# Side-chain preferences of a minibinder on the ribosomal silencing factor RsfS

The binder covers a face of RsfS, from a Rickettsiales bacterium, that is built mainly of β-strands. Aliphatic and aromatic side chains lie across these strands with charged residues among them, and loops and helical segments border the site. Every structure and outcome described here comes from computation, and none has been measured in an experiment.

The target sequence is: MQKALYIKKLLKKVLELLNDAKSVNIEVIDVGNRSSIADFIIITEGNSSRHVNAIVGRLSKELKNKILSIEGLPRADWALVDFGDLIIHVFKPEVRQYYNLEKLWDHGAPEEKQKIKKL

The starting design, an 85-residue minibinder, is: SNMTAVEQLIALLKELSAKVEAGELTADQFMERFLKSFLEKEFELSEEEQQILILLGLWLYAKGERVEREWVKKNGGPFPAALNQ

Here is the predicted structure of the unmutated complex.
């Protein structure tokens, strides 16, 4: 139960910071009931690379000691903030739409899948 | 095994991620193997399940790339699995 309390507090704080940084279309996905790999995934958007950098910067400023890694900066088409059991994906809207998972599989091309890894 | 497609793919993610941590796979090999199995099972997955699995895969891929970079930094040479590509 102590881990569950910690994750709930971390989730609450992250959501507050995302709202304060004006990120949009925040989606919280509870994956703990389907996986032991992580507890939550958050997907959200910044309206530009500058905004994505600012969102991640706000998380880093307030929660640096809880962050295991940050990927995708400074380009910030897609940034990933790893808290271990909570994972944050911050996209630009056009990148989020481009990685619409259903469309990726409809295309089926290896090159399209390799675009995922070029964050 | 009586595992669902979701459970099988999550187990695969854990196995492949552990192999990257051990230097037995590169992050690129992780993603290639995961996506191959994902495509073989996608018709058994809901749209939400597909999204969750891809997001987990992307996270573990990024983690694998970090593992490779830190290994190279600490050891001054290519990641072990990269020598076999």
């Amino acid at each position: 139960m102590q881990k569950a309390l910690y994750i709930k507090k971390l989730l609450k704080k992250v959501l507050e910071l995302l709202n304060d940084a004006k990120s949009v279309n925040i989606e919280v996905i509870d994956v703990g009931n389907r996986s032991s790999i992580a507890d939550f995934i958050i997907i959200t958007e910044g309206n530009s690379s500058r905004h994505v950098n600012a969102i991640v910067g706000r998380l880093s400023k307030e929660l640096k000691n809880k962050i295991l890694s940050i990927e995708g900066l400074p380009r910030a088409d897609w940034a990933l903030v790893d808290f271990g059991d909570l994972i944050i994906h911050v996209f630009k809207p056009e990148v989020r739409q481009y990685y619409n998972l259903e469309k990726l599989w409809d295309h089926g091309a290896p090159e399209e899948k390799q675009k995922i890894k070029k964050l | 095994s009586n595992m669902t497609a979701v459970e099988q793919l999550i187990a695969l993610l854990k196995e492949l991620s552990a192999k990257v941590e051990a230097g037995e796979l590169t992050a690129d090999q992780f993603m290639e193997r995961f996506l191959k199995s994902f495509l073989e099972k996608e018709f058994e997955l809901s749209e939400e399940e597909q999204q969750i699995l891809i997001l987990l895969g992307l996270w573990l891929y990024a983690k694998g790339e970090r593992v490779e970079r830190e290994w190279v930094k600490k050891n001054g040479g290519p990641f072990p699995a990269a020598l076999n590509q």

The binder lays its third helix across the strands, while its first helix meets a neighbouring loop and its second approaches the target's C-terminal region. Each trial mutates the binder and is compared with the reference, the best design up to that point. Mutations are carried forward only when their variant becomes the reference.

## 1. Phenylalanine in place of Leu56

Predicted affinity decreases with phenylalanine at this third-helix position. The leucine rests against the target's Ile41, whereas the variant cannot be placed on RsfS with confidence. The larger ring may be hard to accommodate among the starting design's side chains.

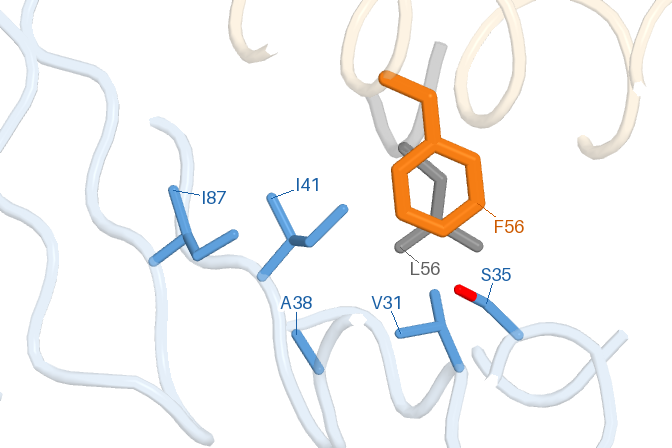
Phenylalanine (orange) in place of Leu56 (gray), with target residues Val31, Ser35, Ile41 and Ile87 in blue. Throughout, dashed lines are the polar contacts of just the one model drawn; some don't hold up in repeat predictions, and the text doesn't count them.

## 2. Isoleucine in place of Leu55

Exchanging this third-helix leucine for its isomer is expected to hurt binding. Leu55 sits on the target's strand residues Ile41, Ile43 and His89, and no reliable complex emerges with isoleucine. Since size and hydrophobicity are conserved, the likely cause is shape: isoleucine branches closer to the backbone.

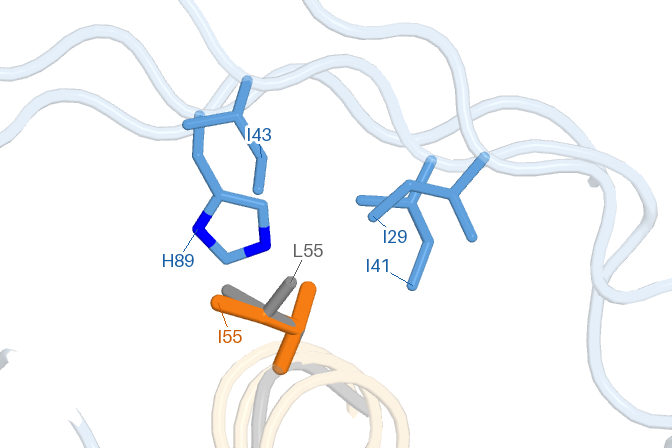
Isoleucine in place of Leu55, overlaid on the reference pose beside target residues Ile41, Ile43 and His89.

## 3. Valine in place of Leu58

Valine, one helical turn further along, lowers predicted affinity. The leucine contacts the target's Trp78 and Ile116, but the variant's placement is uncertain. A shorter side chain may fail to reach these partners, and valine is also less favorable in a helix.

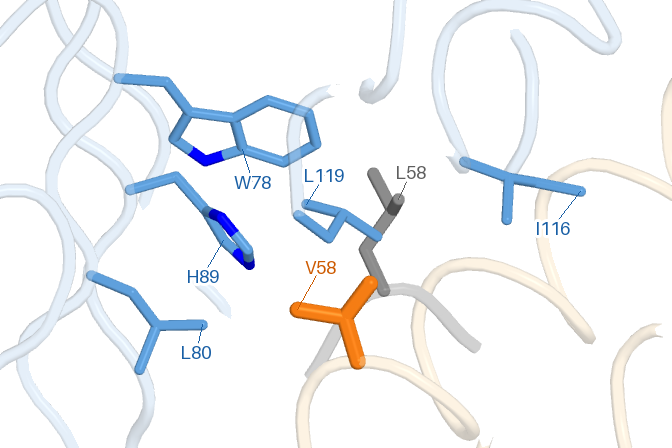
Valine in place of Leu58, near target residues Trp78, Leu80 and Ile116.

## 4. Tryptophan in place of Glu49, leucine in place of Ile52, histidine in place of Ala62

Together, these third-helix mutations are expected to hurt. In the reference, Ile52 lies against the target's Ile29 and Val31, while Glu49 grazes target Arg34 and Ala62 grazes target Glu71 and Leu80. The variant has no dependable pose, and the loss cannot be assigned to any one change.

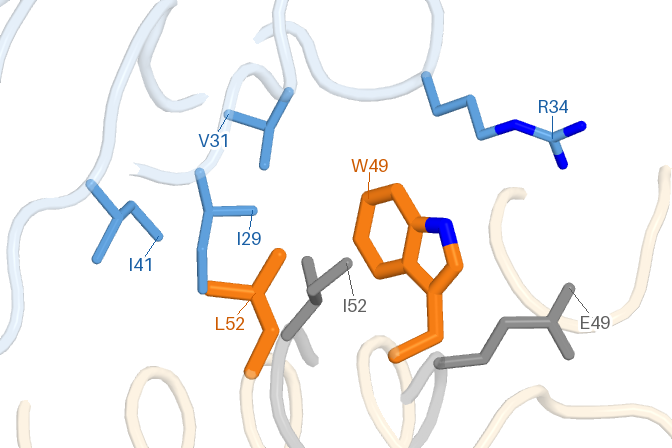
Leucine in place of Ile52 and tryptophan in place of Glu49, with target residues Ile29, Val31 and Arg34.

## 5. Asparagine in place of Asp28

Predicted affinity is essentially unchanged by this second-helix mutation, and the starting design remains the reference. The aspartate forms a salt bridge with the target's Lys117, whereas the neutral amide finds no lasting partner. The binder shifts, bringing its Leu35 onto target Ile116 and drawing its Phe38 and Leu39 away from target Trp105. The salt bridge appears dispensable, or else the rearrangement compensates for it.

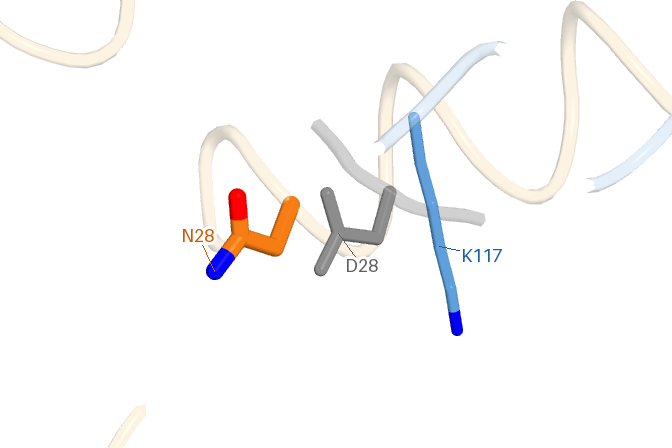
Asparagine in place of Asp28, beside the target's Lys117.

## 6. Glutamine in place of Leu58

With glutamine here, predicted affinity decreases. The leucine's hydrophobic contacts with target Trp78 and Ile116 give way to a complex too uncertain to interpret. Taken with the valine result, this suggests that the position needs both reach and nonpolar character.

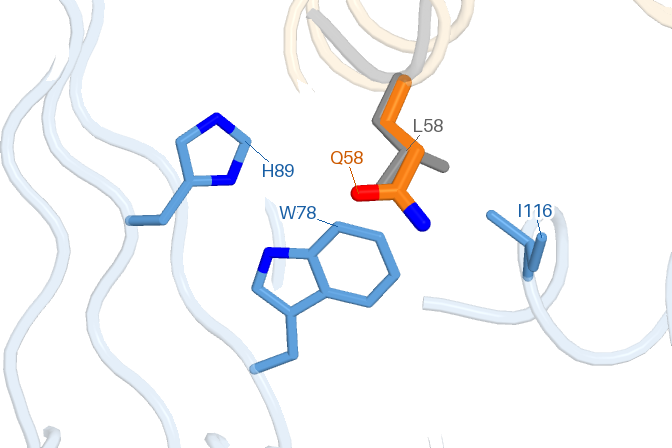
Glutamine in place of Leu58, superimposed on the reference pose with target residues Trp78, His89 and Ile116.

## 7. Tyrosine in place of Trp59

Tyrosine at this third-helix position increases predicted affinity greatly, and the variant becomes the reference. Both rings lie against the target's Ile37, Leu80, Asp82 and Ile87, and both form a hydrogen bond to that aspartate, so the local contacts alone do not explain the gain.

Elsewhere, binder Gln51 gains a hydrogen bond to target Glu27 and contact with target Ile29, and binder Asp28 gains a salt bridge to target Lys118. Binder Phe38 leaves target Trp105. The smaller ring may let the helix settle more favorably while still offering a donor to the carboxylate.

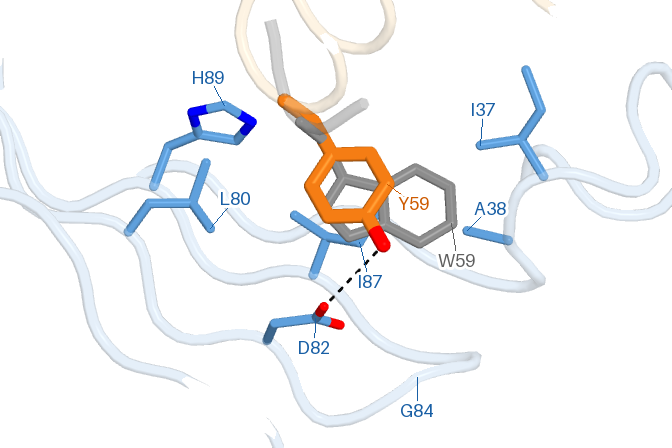
Tyrosine in place of Trp59, among target residues Ile37, Leu80, Asp82 and Ile87.

## 8. Glutamine in place of Ile10 and of Met31, tyrosine in place of Leu39

This combination in the first two helices is expected to hurt. Ile10 leans on the target's Arg34 and Ser35; glutamine keeps the serine contact and hydrogen-bonds to the arginine's backbone. Position 31 loses its hold on target Ile116, and position 39 trades contact with target Pro110 for a glancing approach to Glu102. Binder Asp28 and Tyr61 also part from target Lys118 and Ile116, respectively. These losses plausibly outweigh the new hydrogen bond, although the individual effects are unresolved.

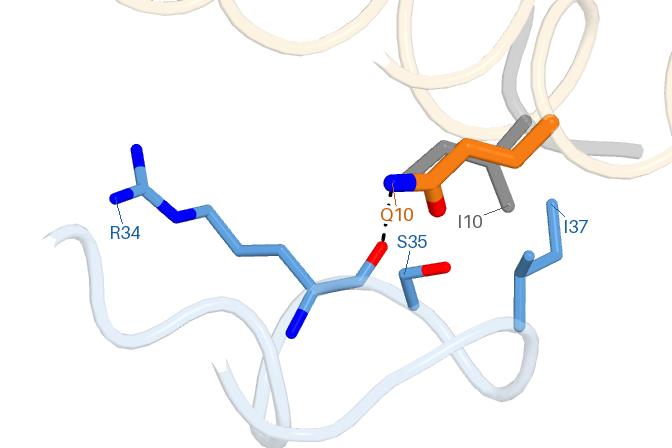
Glutamine in place of Ile10, beside target residues Arg34, Ser35 and Ile37.

## 9. Phenylalanine in place of Lys36, serine in place of Leu55, glutamine in place of Tyr59

Predicted affinity decreases sharply with these mutations, and no trustworthy pose remains. In the reference, Lys36 touches target Pro110, while Leu55 and Tyr59 cover the hydrophobic strands and hydrogen-bond to target His89 and Asp82, the leucine through its backbone. Smaller polar residues would probably leave that surface poorly covered, but no mutation is tested alone here.

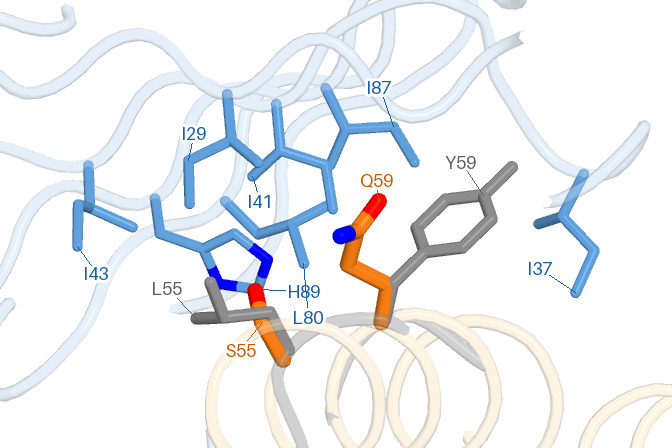
Glutamine in place of Tyr59 and serine in place of Leu55, overlaid on the reference pose with target residues Ile41, Leu80, Ile87 and His89.

## 10. Phenylalanine in place of Leu56, alongside Tyr59

In the Tyr59 background, this mutation is again expected to hurt. The leucine touches target Ile37 and Ile41, and the ring extends that footprint to Val31, Ser35 and Ile87. Binder Phe38 and Ile54 also gain contacts. However, binder Gln51 loses its hydrogen bond to target Glu27, and binder Ile10 and Lys14 lose contact with target Arg34 and Ile37, respectively. Broader local packing seems to come at a cost elsewhere.

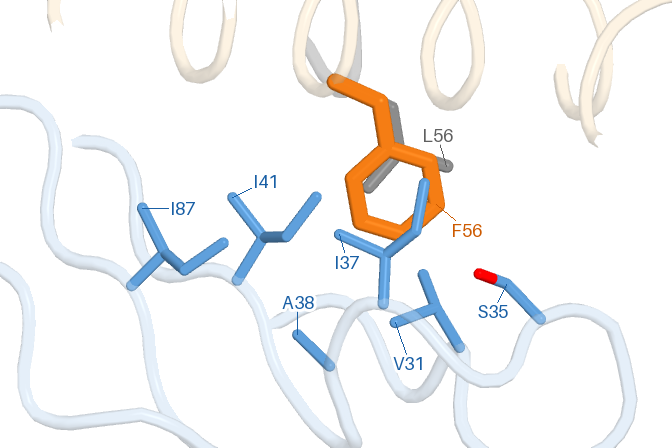
Phenylalanine in place of Leu56, among target residues Val31, Ser35, Ile37, Ile41 and Ile87.

## 11. Arginine in place of Gln51, threonine in place of Leu56, isoleucine in place of Ala62

A large decrease in predicted affinity follows these third-helix mutations. Beforehand, Gln51 engages target Glu27 and Ile29, Leu56 meets target Ile37 and Ile41, and Ala62 touches target Leu119. The variant cannot be positioned reliably. Adding two β-branched residues may disturb the helix or its fit, though the arginine could equally contribute.

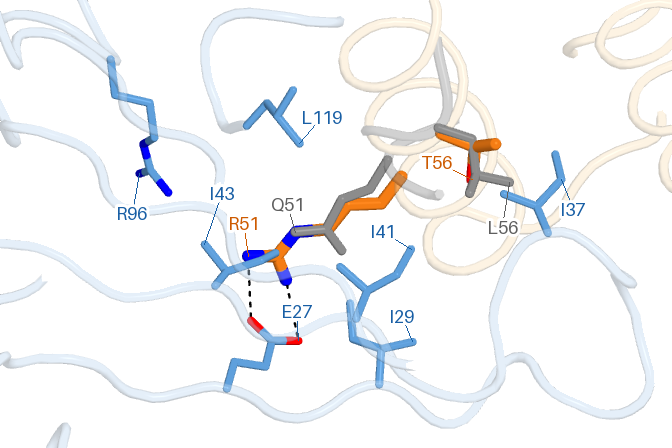
Arginine in place of Gln51 and threonine in place of Leu56, with target residues Glu27, Ile29, Ile37 and Ile41.

## 12. Methionine in place of Glu42

Methionine at this second-helix site decreases predicted affinity. The glutamate has no consistent partner, whereas methionine reaches the target's Trp105. The binder moves, and its Ile54 gains target Leu101, but its Met31 and Tyr61 leave target Ile116 and its Asp28 loses the bridge to target Lys118. The new contacts apparently do not repay the displacement.

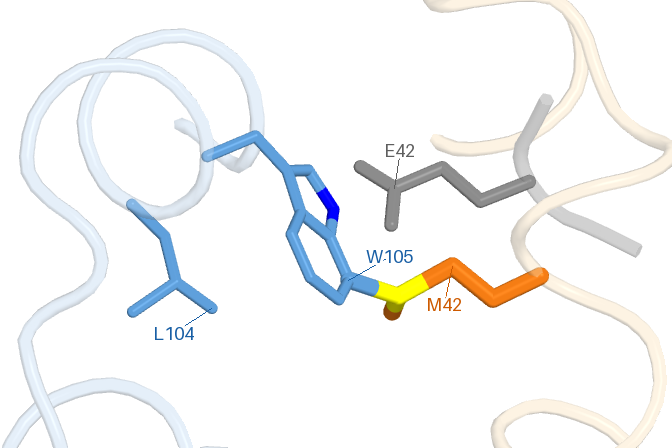
Methionine in place of Glu42, near the target's Leu104 and Trp105.

## 13. Tyrosine in place of Gln51

This mutation is expected to hurt severely. Tyrosine preserves the glutamine's hydrogen bond to target Glu27 and its contact with target Ile29, and it also reaches target Ile43. Yet the pose changes, separating binder Ile10, Asp28 and Met31 from target Arg34, Lys118 and Ile116, respectively. The rigid ring may satisfy its own partners only by unseating the rest of the binder.

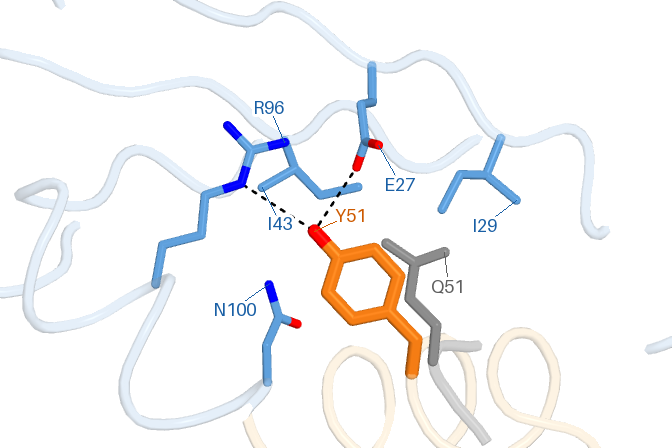
Tyrosine in place of Gln51, with target residues Glu27, Ile29 and Ile43.

## 14. Phenylalanine in place of Val6

Predicted affinity increases with this first-helix mutation, which joins Tyr59 in the reference. Valine makes no persistent contact, but phenylalanine lies against the target's loop residue Arg34, which binder Ile10 ceases to touch. The longer side chain probably helps by reaching an arginine that valine cannot.

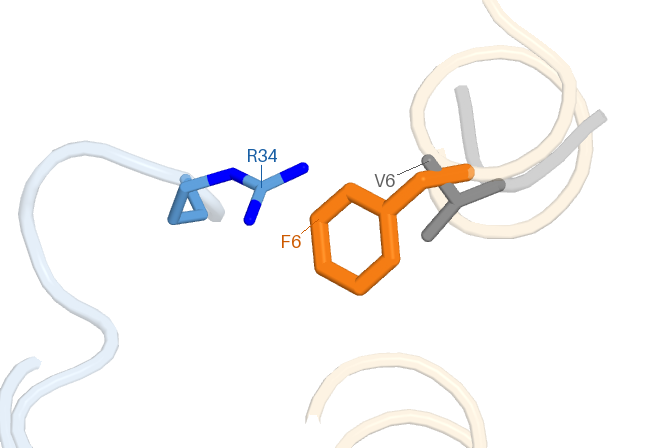
Phenylalanine in place of Val6, beside the target's Arg34.

## 15. Serine in place of Ile52

Serine brings a steep decrease in predicted affinity. The isoleucine fits against target Ile29 and Val31, whereas serine only skims these residues and Ile41. Binder Glu49 also loses its packing against target Arg34. This hydrophobic patch appears to need more nonpolar bulk than serine supplies.

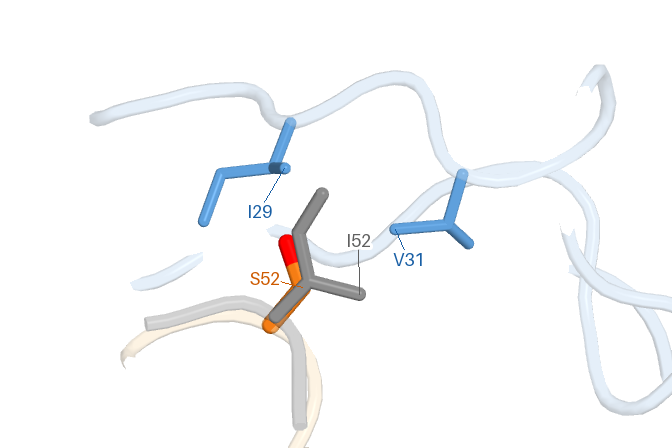
Serine in place of Ile52, facing the target's Ile29 and Val31.

## 16. Phenylalanine in place of Glu49

An aromatic ring at this position early in the third helix is expected to hurt. In the current reference, Glu49 both lies along target Arg34 and forms a salt bridge with it. Phenylalanine keeps the contact but cannot pair with the charge. Binder Glu48 takes up a bridge to the same arginine, seemingly without making good the loss.

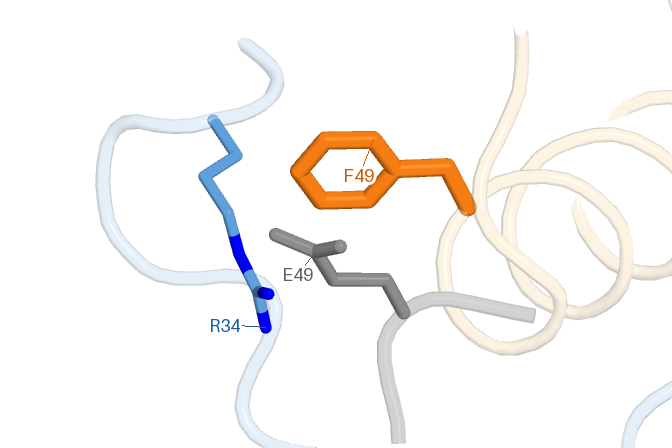
Phenylalanine in place of Glu49, next to the target's Arg34.

## 17. Alanine in place of Glu32

Predicted affinity decreases when this second-helix side chain is shortened. The glutamate has no stable contact with RsfS, and alanine only brushes the target's His107. The contacts offer no explanation for the result.

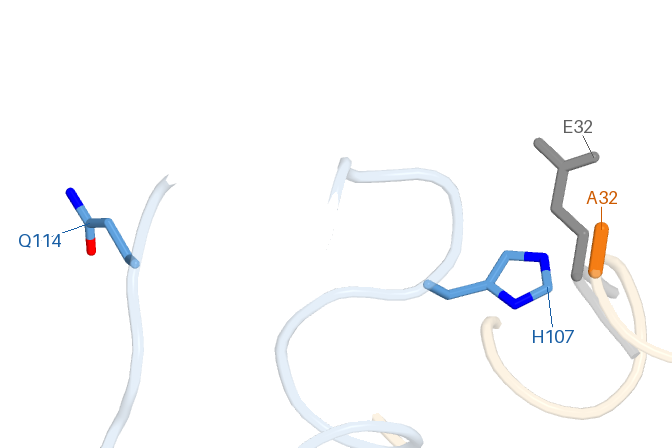
Alanine in place of Glu32, with target residues His107 and Gln114.

## 18. Asparagine in place of Leu39, phenylalanine in place of Leu56 and of Leu60

These mutations together are expected to help, and all three enter the reference. Phe56 keeps the leucine's contacts with target Ile37 and Ile41 and adds Val31 and Ile87. Phe60 rests on target Ile37, which Leu60 scarcely reaches, while position 39 gives up target Trp105 and only grazes Lys117.

The binder also repositions. Its Leu58 gains target Phe91, its Ala62 gains target Trp78, and its Lys63 hydrogen-bonds to target Ser69, while its Leu13 and Ile54 leave target Ile37 and Leu104. Because Phe56 alone lowers predicted affinity in trials 1 and 10, its effect may depend on the surrounding sequence, or the other mutations may outweigh its cost. The gain can be credited only to the combination.

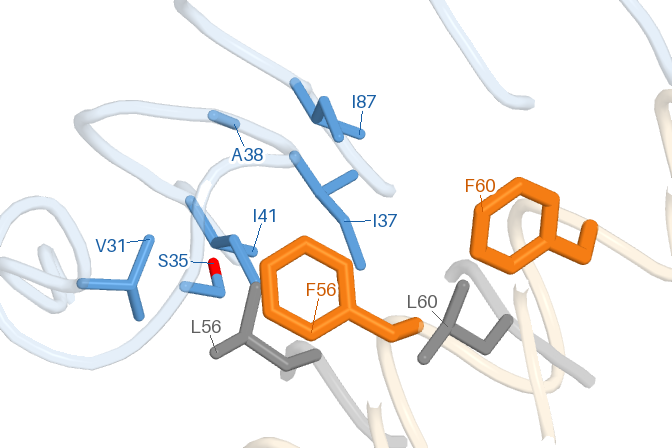
Phenylalanine in place of both Leu56 and Leu60, with target residues Val31, Ile37, Ile41 and Ile87.

## 19. Glutamate in place of Phe6

Predicted affinity holds about level with glutamate, so the reference keeps Phe6. A salt bridge to target Arg34 replaces the ring's contact with that residue. Binder Glu49 loses the arginine as binder Glu48 and Ile52 engage it; binder Asp28 gains a bridge to target Lys118, and binder Ile10 leaves target Ile37. Charge pairing and aromatic packing seem to serve comparably at this position.

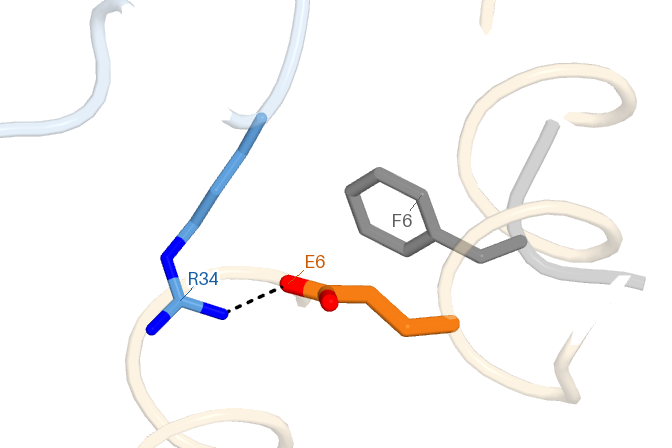
Glutamate in place of Phe6, beside the target's Arg34.

## The resulting design and the preferences of RsfS

The best design overall is the variant from trial 18. It carries Phe6, Asn39, Phe56, Tyr59 and Phe60, its interface is modelled with confidence, and its predicted affinity is far above that of the starting design.

Its sequence is: SNMTAFEQLIALLKELSAKVEAGELTADQFMERFLKSFNEKEFELSEEEQQILILFGLYFYAKGERVEREWVKKNGGPFPAALNQ

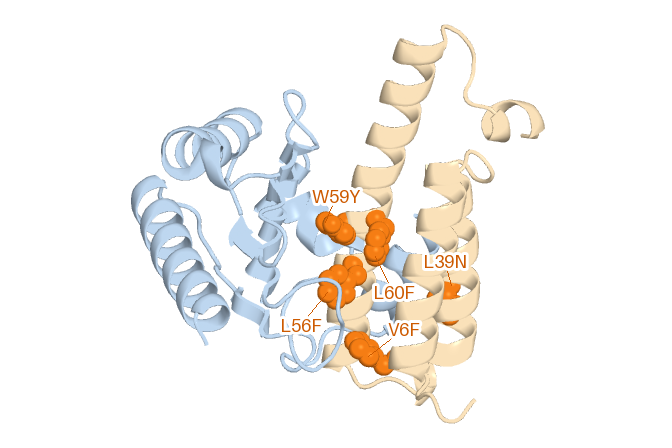
The whole final complex, with RsfS in pale blue, the binder in pale orange and the side chains that differ from the start as orange spheres.

The predictions favor a binder whose third helix presents a closely fitted hydrophobic face to the target's strands. Binder Ile52 covers target Ile29 and Val31, binder Leu55 covers target Ile41, Ile43 and His89, and binder Leu58 meets the target's aromatic Trp78, Phe91 and Tyr99. At position 59, tyrosine is strongly preferred to tryptophan and combines packing with a hydrogen bond to target Asp82. Phenylalanines at 56 and 60, both against target Ile37, are supported only as a set with Asn39.

Around this core, the favored residues complement the target's charges. Binder Gln51 hydrogen-bonds to target Glu27, and target Arg34 is met by binder Glu49 and by either phenylalanine or glutamate at position 6. The model also pairs binder Lys63 with target Asp82 and binder Arg66 and Arg69 with target Glu71, although no trial tests these positions.

The predictions argue against small or polar replacements at 52 and 58, β-branching at 55, and aromatic rings in place of Glu49 or Gln51. They also discourage adding bulk merely to touch more of the target, since a new contact can lower predicted affinity when established contacts elsewhere are lost with it.